# Side-chain swaps in a minibinder against yeast PET54

The target is Protein PET54 from Saccharomyces cerevisiae.

Target sequence: MKASSKAIKLVLDHLKSTGRVLGSVESGNSATISEKTASVNKQQQLQEKKPSVLQYRSYNPYLVKEDFLSILPENLYKKRGQFTNELDFQLMKVRDPKYFQFKDQYYLFFNDYNSLTEYIKLTKHSRINKIRVKMTPLAQPLPTLLTKLQRYSKNLYNAFRSSEQYFEGLNEKVDVSGEFTTNQLRSILDSVEEIENKSVLVWNIPTKLRSHDILNYFWFYNIRSSFKIYWDDEMKRNLRFISFENSHDAYRFKRNYHGLLAKELLTLSEKGDAADYSLEMDDSKILIEHLSE

Starting binder sequence: SDEVRELLDRAHFLLAYAYRSILNAFELADQGDYEEAIREFNDALEWLERALDLLDQARKKAEELGDPSLAEDIRWEMKEARELLELAEERIQRAEQKLKEK

Predicted starting complex, target first:
């Protein structure tokens, strides 16, 4: 049995009991941190070009900053508020810029590379939800990362406005400004947070239900927009973006309909008939991802 | 390059779907509903197998286009997908054993 396969099984067993998603199983590019003192000056110059970003792969979309803080040694974290500030980071959940689905990874943005290195050292034997953590420095340049985030932000804003704006905007170039900073990252993340709180991705809504039907059936939820973002003709599966006028309706939509059989939604919507021979979905379940998760 | 991107987009869609099905299957198994959990795991296996086929096609196309860096990234994605597939298969066997014990 493979070592990464064992780690996946352990994480999934724990998630089963809590409903949370699993930790990372990728053994990434872990470079040794030990660099000799003779090259300290060269390393300092090179580190000014390196992003101070850690990658953590996890299938669990529910991790929050406290999950990453709680694995620090309590005596160091509790004993020195200054250490807390020095080890502080900004957590980013990585989503696909086009389809918005969670990409099974998180980025931790540190103020400097020394803080990143210290975090790795302090957490290398720690566990999140009983899964051994493996934090890997990101090799991707910071401007490239921020360009992806800017693309995500633009596409999400367009989707929130209308399907027309989303599809028209997909191929528009994103103007990457010159120098990027952690303040720019924070600004982008803050700007999309309100929209993310009001938006869901929904898998397997029956294709017979068009946007008008969805608005009519779910009138109580104050839906702002709803459209099919992707469709796979071979597998007859789809992904729909639905946004709401408020975050409360997005949350309770997921709570009430996640895991519902798609056939049952057809029946509830008055479009379904047990004798209907449109059998594009057998026992498919509606699966919902809230973008703020 | 557009062909590789389209293959990857489709594979990533299927992977995300399979992942959501596996999470649902774990909830069902936790509730003791092993028959329905096995059905959800089997659905996830189908999507994972199709996603792996698409990733393999994308990898071959990336190699034909002379982009070994992209081909290597795709190999990593295939490795992760295979590990998830193996996990789902093992959980099906575990759920089947629990049904027989009852």
């Amino acid at each position: 049995m493979k070592a990464s396969s064992k780690a996946i099984k352990l994480v999934l067993d724990h998630l089963k009991s809590t409903g949370r998603v699993l930790g990372s199983v990728e053994s990434g590019n872990s470079a040794t941190i030990s660099e000799k003192t003779a090259s300290v000056n060269k390393q300092q110059q090179l580190q000014e070009k390196k992003p101070s970003v850690l990658q953590y792969r996890s299938y669990n979309p529910y991790l929050v900053k406290e999950d990453f803080l709680s694995i620090l040694p309590e005596n160091l974290y509790k004993k020195r508020g200054q250490f807390t500030n020095e080890l502080d980071f900004q957590l980013m959940k990585v989503r696909d810029p086009k389809y918005f689905q969670f990409k099974d990874q998180y980025y931790l943005f540190f103020n400097d590379y020394n803080s990143l290195t210290e975090y790795i050292k302090l957490t290398k034997h720690s566990r999140i939800n009983k899964i051994r953590v493996k934090m890997t420095p990101l090799a991707q340049p910071l401007p490239t990362l921020l360009t992806k985030l800017q693309r995500y932000s633009k596409n999400l804003y367009n989707a929130f406005r209308s399907s027309e704006q989303y599809f028209e905007g997909l191929n528009e170039k994103v103007d990457v400004s010159g120098e990027f900073t952690t303040n720019q990252l924070r600004s982008i993340l803050d700007s999309v947070e309100e929209i993310e709180n009001k938006s869901v991705l929904v898998w397997n809504i029956p294709t017979k239900l068009r946007s008008h039907d969805i608005l009519n059936y779910f009138w109580f939820y104050n839906i702002r927009s709803s459209f099919k973002i992707y469709w796979d003709d071979e597998m007859k599966r789809n992904l729909r973006f639905i946004s709401f006028e408020n975050s409360h309706d997005a949350y309770r939509f997921k709570r009430n309909y996640h895991g519902l059989l798609a056939k049952e939604l057809l029946t509830l919507s008055e479009k379904g008939d047990a004798a209907d021979y449109s059998l594009e979905m057998d026992d498919s379940k509606i699966l919902i991802e809230h973008l703020s998760e | 390059s557009d062909e590789v991107r389209e293959l990857l987009d489709r594979a990533h869609f299927l992977l995300a779907y399979a992942y959501r099905s596996i999470l649902n299957a774990f909830e069902l198994a936790d509730q003791g509903d092993y028959e329905e959990a096995i059905r959800e795991f089997n659905d996830a296996l189908e999507w994972l197998e199709r996603a792996l086929d698409l990733l393999d096609q994308a990898r071959k196309k990336a190699e034909e286009l002379g982009d070994p860096s992209l081909a290597e990234d795709i190999r990593w994605e295939m490795k992760e997908a295979r590990e998830l597939l193996e996990l789902a298969e093992e959980r099906i066997q575990r759920a089947e054993q629990k049904l027989k014990e009852k």

All structures and binding outcomes here come from computed models of the complex, not from measurements.

## 1. Y19V

Binder Y19, on helix 1, rests against target Y59 and hydrogen-bonds to its backbone. The likely effect of Y19V is that binding gets slightly weaker, so the starting design stays.

The variant cannot be placed reliably on the target. Valine has neither a ring nor a side-chain hydrogen-bond donor, which may explain the loss.

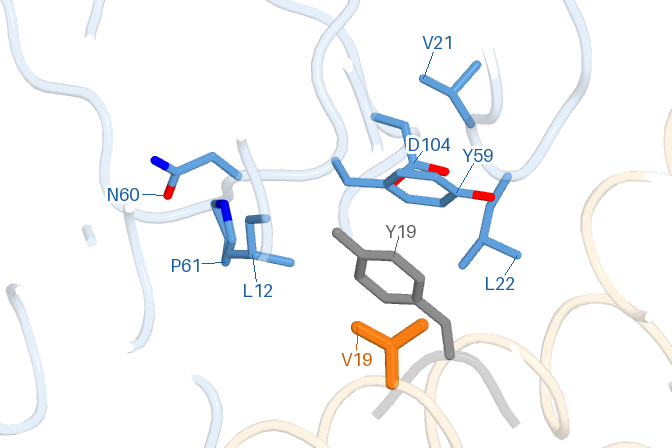
Y19V near target L22, Y59 and P61, with the old side chain gray, the new one orange and target residues blue. Dashes in these pictures mark polar contacts in a single prediction; the discussion ignores those that don't recur across predictions.

## 2. D9M and R50Q

Binder D9, on helix 1, forms a salt bridge with target K98 and touches Y99. Binder R50, on helix 2, pairs with target E234 and touches M235. Predicted binding with D9M and R50Q worsens, and neither is kept.

No dependable binding mode emerges. Losing the charge pairs could matter, but the swaps cannot be judged separately.

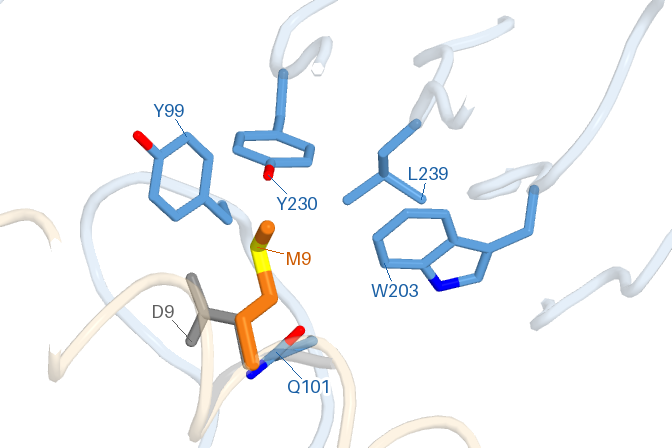
D9M near target Y99, Q101 and Y230, with the old binder overlaid on the new pose.

## 3. N24H and R50K

Binder N24, on helix 1, lies against target L287, while binder R50 meets target E234 and M235. Carrying N24H and R50K, the binder is predicted to be greatly improved in binding over the start, and it becomes the best design so far.

H24 still touches target L287, and K50 still touches target M235. The binder shifts, and its salt bridges to target E234 from position 50 and to target K98 from D9 disappear. Those pairings seem dispensable, but the contacts do not explain the gain.

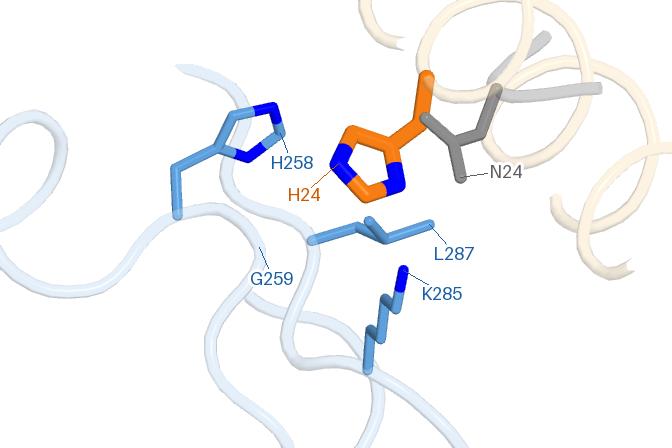
N24H beside target H258, G259, K285 and L287.

## 4. R10I

Binder R10, on helix 1, forms salt bridges with target D232 and E234. R10I is predicted to weaken binding sharply and is dropped.

The model finds no convincing placement. Isoleucine probably leaves this acidic patch without the positive partner it needs.

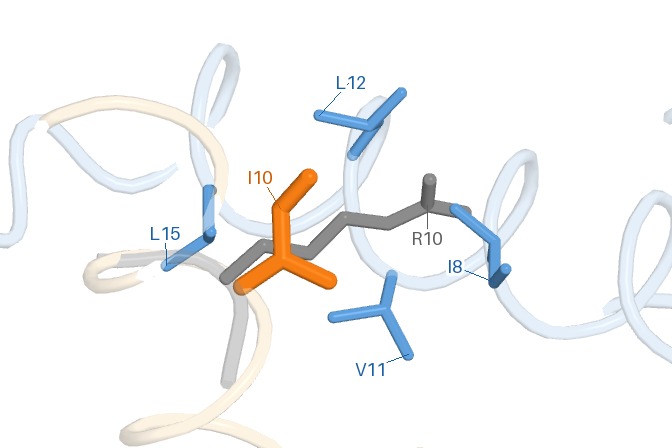
R10I with target I8, V11, L12 and L15, the old binder superimposed on the new pose.

## 5. R10A

This swap trims the same binder arginine, the partner of target D232 and E234, to a methyl group. The likely effect of R10A is that binding gets much weaker, so R10 stays.

Placement is again uncertain. Since small and bulky nonpolar residues both fare badly, the likely cause is the loss of arginine's charge and reach.

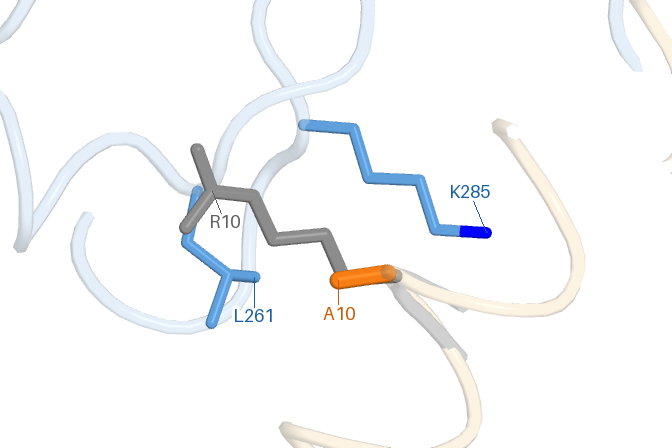
R10A with target L261 and K285, the old binder overlaid on the new pose.

## 6. Y19E

Here an acid replaces the binder tyrosine that leans on target Y59 and bonds to its backbone. Modelled binding with Y19E worsens greatly, and the swap is discarded.

The complex is too uncertain to read contacts from. Like valine, glutamate lacks the ring and the donor, and its charge may also be costly to bury.

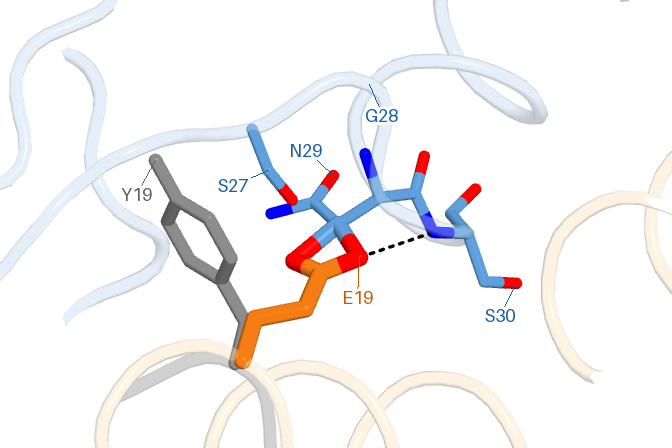
Y19E with target S27, G28, N29 and S30, the old binder superimposed on the new pose.

## 7. L8W and Y19F

Binder L8, on helix 1, has no consistent target contact, while binder Y19 engages the ring and backbone region of target Y59. Carrying L8W and Y19F, the binder is expected to bind less well than the best design so far, so both are dropped.

W8 reaches target V25, and F19 settles among target L12, L15, L22 and P61 without the bond to Y59. Binder R5 and H12 gain hydrogen bonds to the target backbone, but binder L14 and A16 lose target M235 and Q101, respectively. The missing hydroxyl may be responsible, though W8 could contribute.

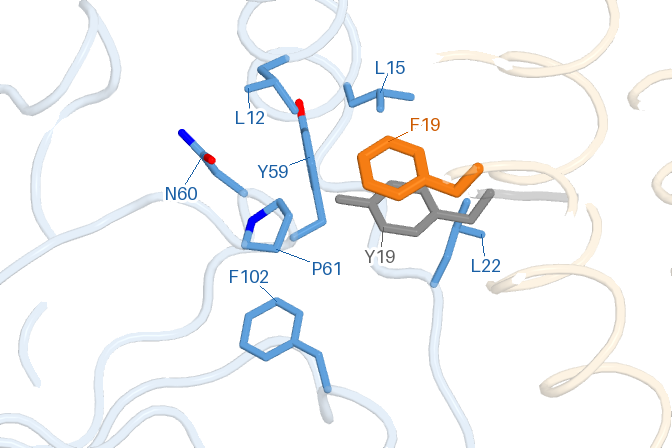
Y19F among target L12, L15, L22, Y59 and P61.

## 8. A16G

Binder A16, on helix 1, tucks against target Q101 and W203. A16G greatly weakens predicted binding, so alanine stays.

No trustworthy arrangement results. Glycine probably costs both a snugly fitting methyl group and some stability in the main binding helix.

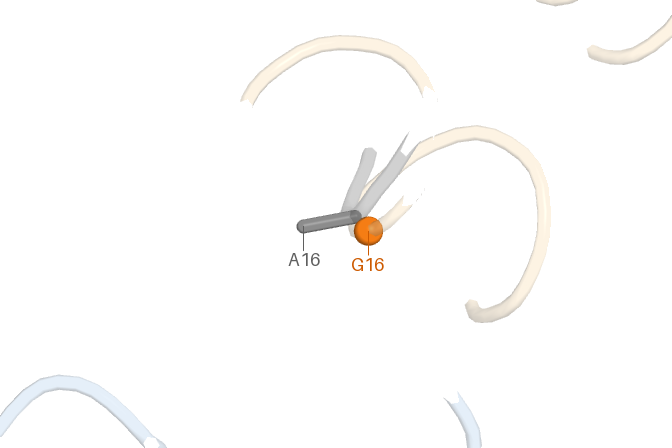
A16G with the old binder overlaid on the new pose and no target residue near enough to draw.

## 9. Y19H and S21L

Binder Y19 touches and hydrogen-bonds to target Y59, while binder S21, also on helix 1, only grazes target L287. The likely effect of Y19H with S21L is that binding gets much stronger, making this the best design so far.

H19 preserves tyrosine's interactions with target Y59, and L21 sits against target L287. The binder repositions, bringing its E36 to target K285 and its L84 to target Y59. Histidine plausibly supplies a ring and a donor in less space while leucine adds nonpolar contact, but neither swap is tested alone.

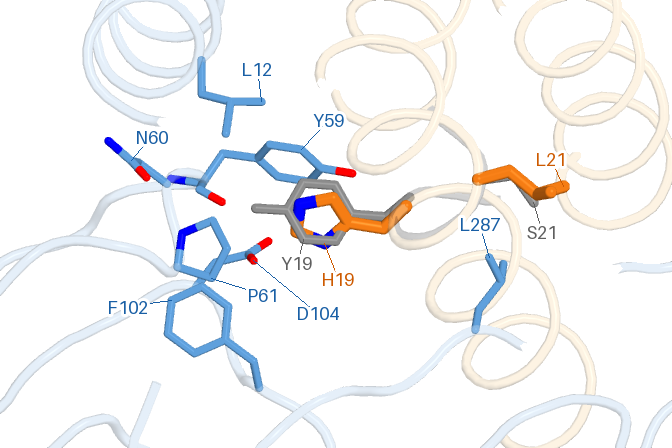
Y19H and S21L with target Y59, P61, D104 and L287.

## 10. D9K

In the best design so far, binder D9 has no lasting target partner. Computed binding with D9K holds about level, and the swap is not adopted.

In a shifted pose, K9 hydrogen-bonds to target Y99 and lies along Y99 and Y230. It also approaches the positive target K98, so repulsion may cancel the benefit.

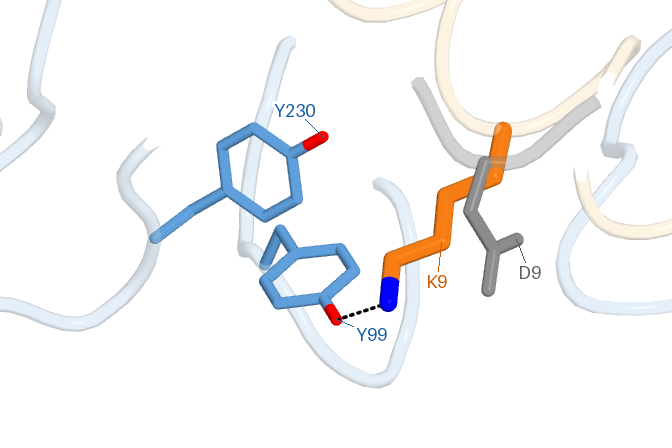
D9K beside target Y99 and Y230.

## 11. H19Y and E27L

Binder H19 touches target Y59 and bonds to its backbone. Further along helix 1, binder E27 hydrogen-bonds to target H258. Carrying H19Y and E27L, the binder is slightly impaired in predicted binding relative to the best design so far, and neither is kept.

Y19 retains the backbone bond and meets target P61, while L27 trades target H258 for V21. The binder moves, and its A16, R20 and L23 lose some packing. Either the larger ring or the lost bond to target H258 could account for the dip.

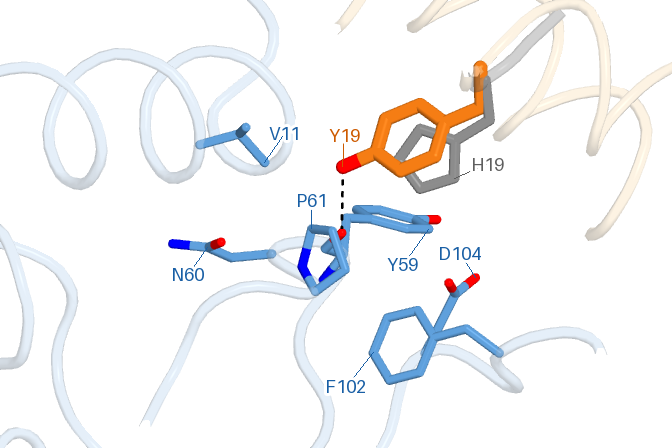
H19Y near target V11, Y59, P61 and D104.

## 12. D9Q and L84R

Binder D9 lacks a regular partner, and binder L84, on helix 3, touches target Y59. D9Q with L84R slightly improves predicted binding, and both are carried forward.

Q9 hydrogen-bonds to target Y99 and contacts Y99 and Y230, as lysine did but without its charge. R84 stays against target Y59 and adds a salt bridge to target D104. Either swap could supply the small gain.

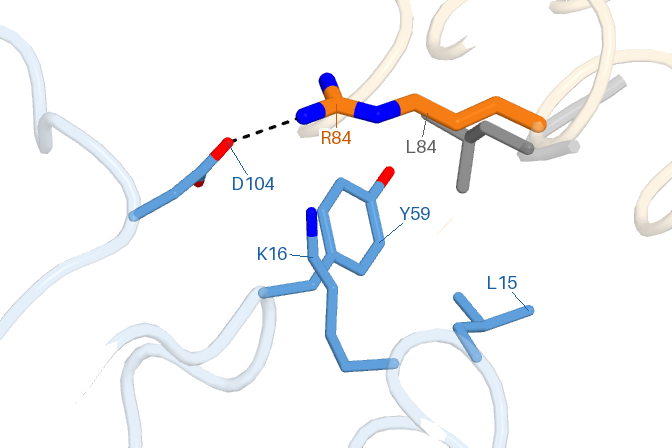
L84R with target L15, K16, Y59 and D104.

## 13. F13I and E40Q

Binder F13, on helix 1, nestles among target W203, Y230, D232, R237, N238 and L239. Binder E40, on helix 2, forms a salt bridge with target K285. The likely effect of F13I with E40Q is that binding gets neither appreciably stronger nor weaker, so the best design so far stands.

The pose adjusts, with I13 keeping target W203 and Y230 but exchanging the rest for Y99 and Q101. Q40 touches target K285 without the charge pairing. New contacts, including a hydrogen bond from binder Y17 to target R237, may offset the losses.

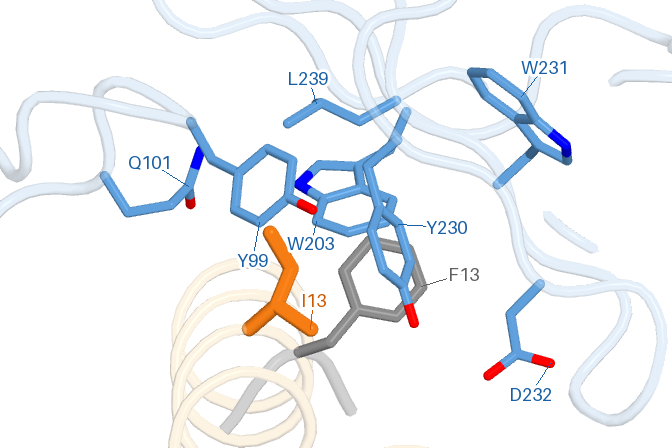
F13I among target Y99, Q101, W203 and Y230.

## 14. F13I and W76S

Binder F13 again starts in its site by target W203 and Y230, and binder W76, on helix 3, leans on target L22. Predicted binding with F13I and W76S worsens, and both are dropped.

I13 makes the same contacts as in the previous variant, while S76 has no stable hold on the target. That points toward the lost tryptophan, although E40Q could have masked a cost of F13I before.

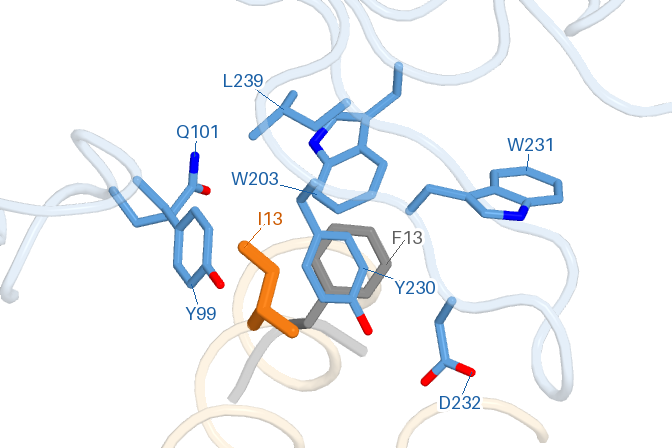
F13I with target Y99, W203, Y230 and L239.

## What the predictions favor

The best design overall is variant 12, which carries D9Q, Y19H, S21L, N24H, R50K and L84R. It is predicted to bind far better than the start, with a well-defined interface.

Final binder sequence: SDEVRELLQRAHFLLAYAHRLILHAFELADQGDYEEAIREFNDALEWLEKALDLLDQARKKAEELGDPSLAEDIRWEMKEARERLELAEERIQRAEQKLKEK

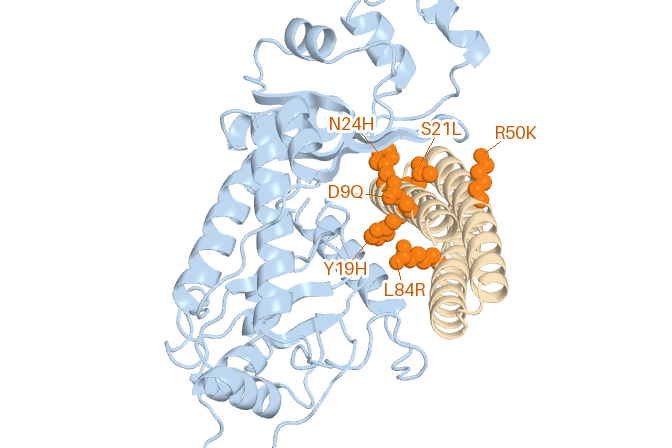
The final complex, with the target pale blue, the binder pale orange and side chains that differ from the start as orange spheres.

Binder helix 1 carries most of the modelled interface. The predictions most clearly favor arginine at 10 for target D232 and E234, alanine at 16 against target Q101 and W203, and a hydrogen-bonding ring at 19 for target Y59. Position 13 appears to suit a hydrophobic residue facing target W203 and Y230.

Paired swaps give less direct support for leucine at 21 and histidine at 24 by target L287, glutamate at 27 for target H258, and a neutral polar residue at 9 beside target Y99. On helix 3, they favor tryptophan at 76 against target L22 and arginine at 84 near target D104. Salt bridges from binder positions 40 and 50 look less important.

The predictions argue against nonpolar residues at 10, glycine at 16, and side chains at 19 that cannot donate a hydrogen bond, notably glutamate.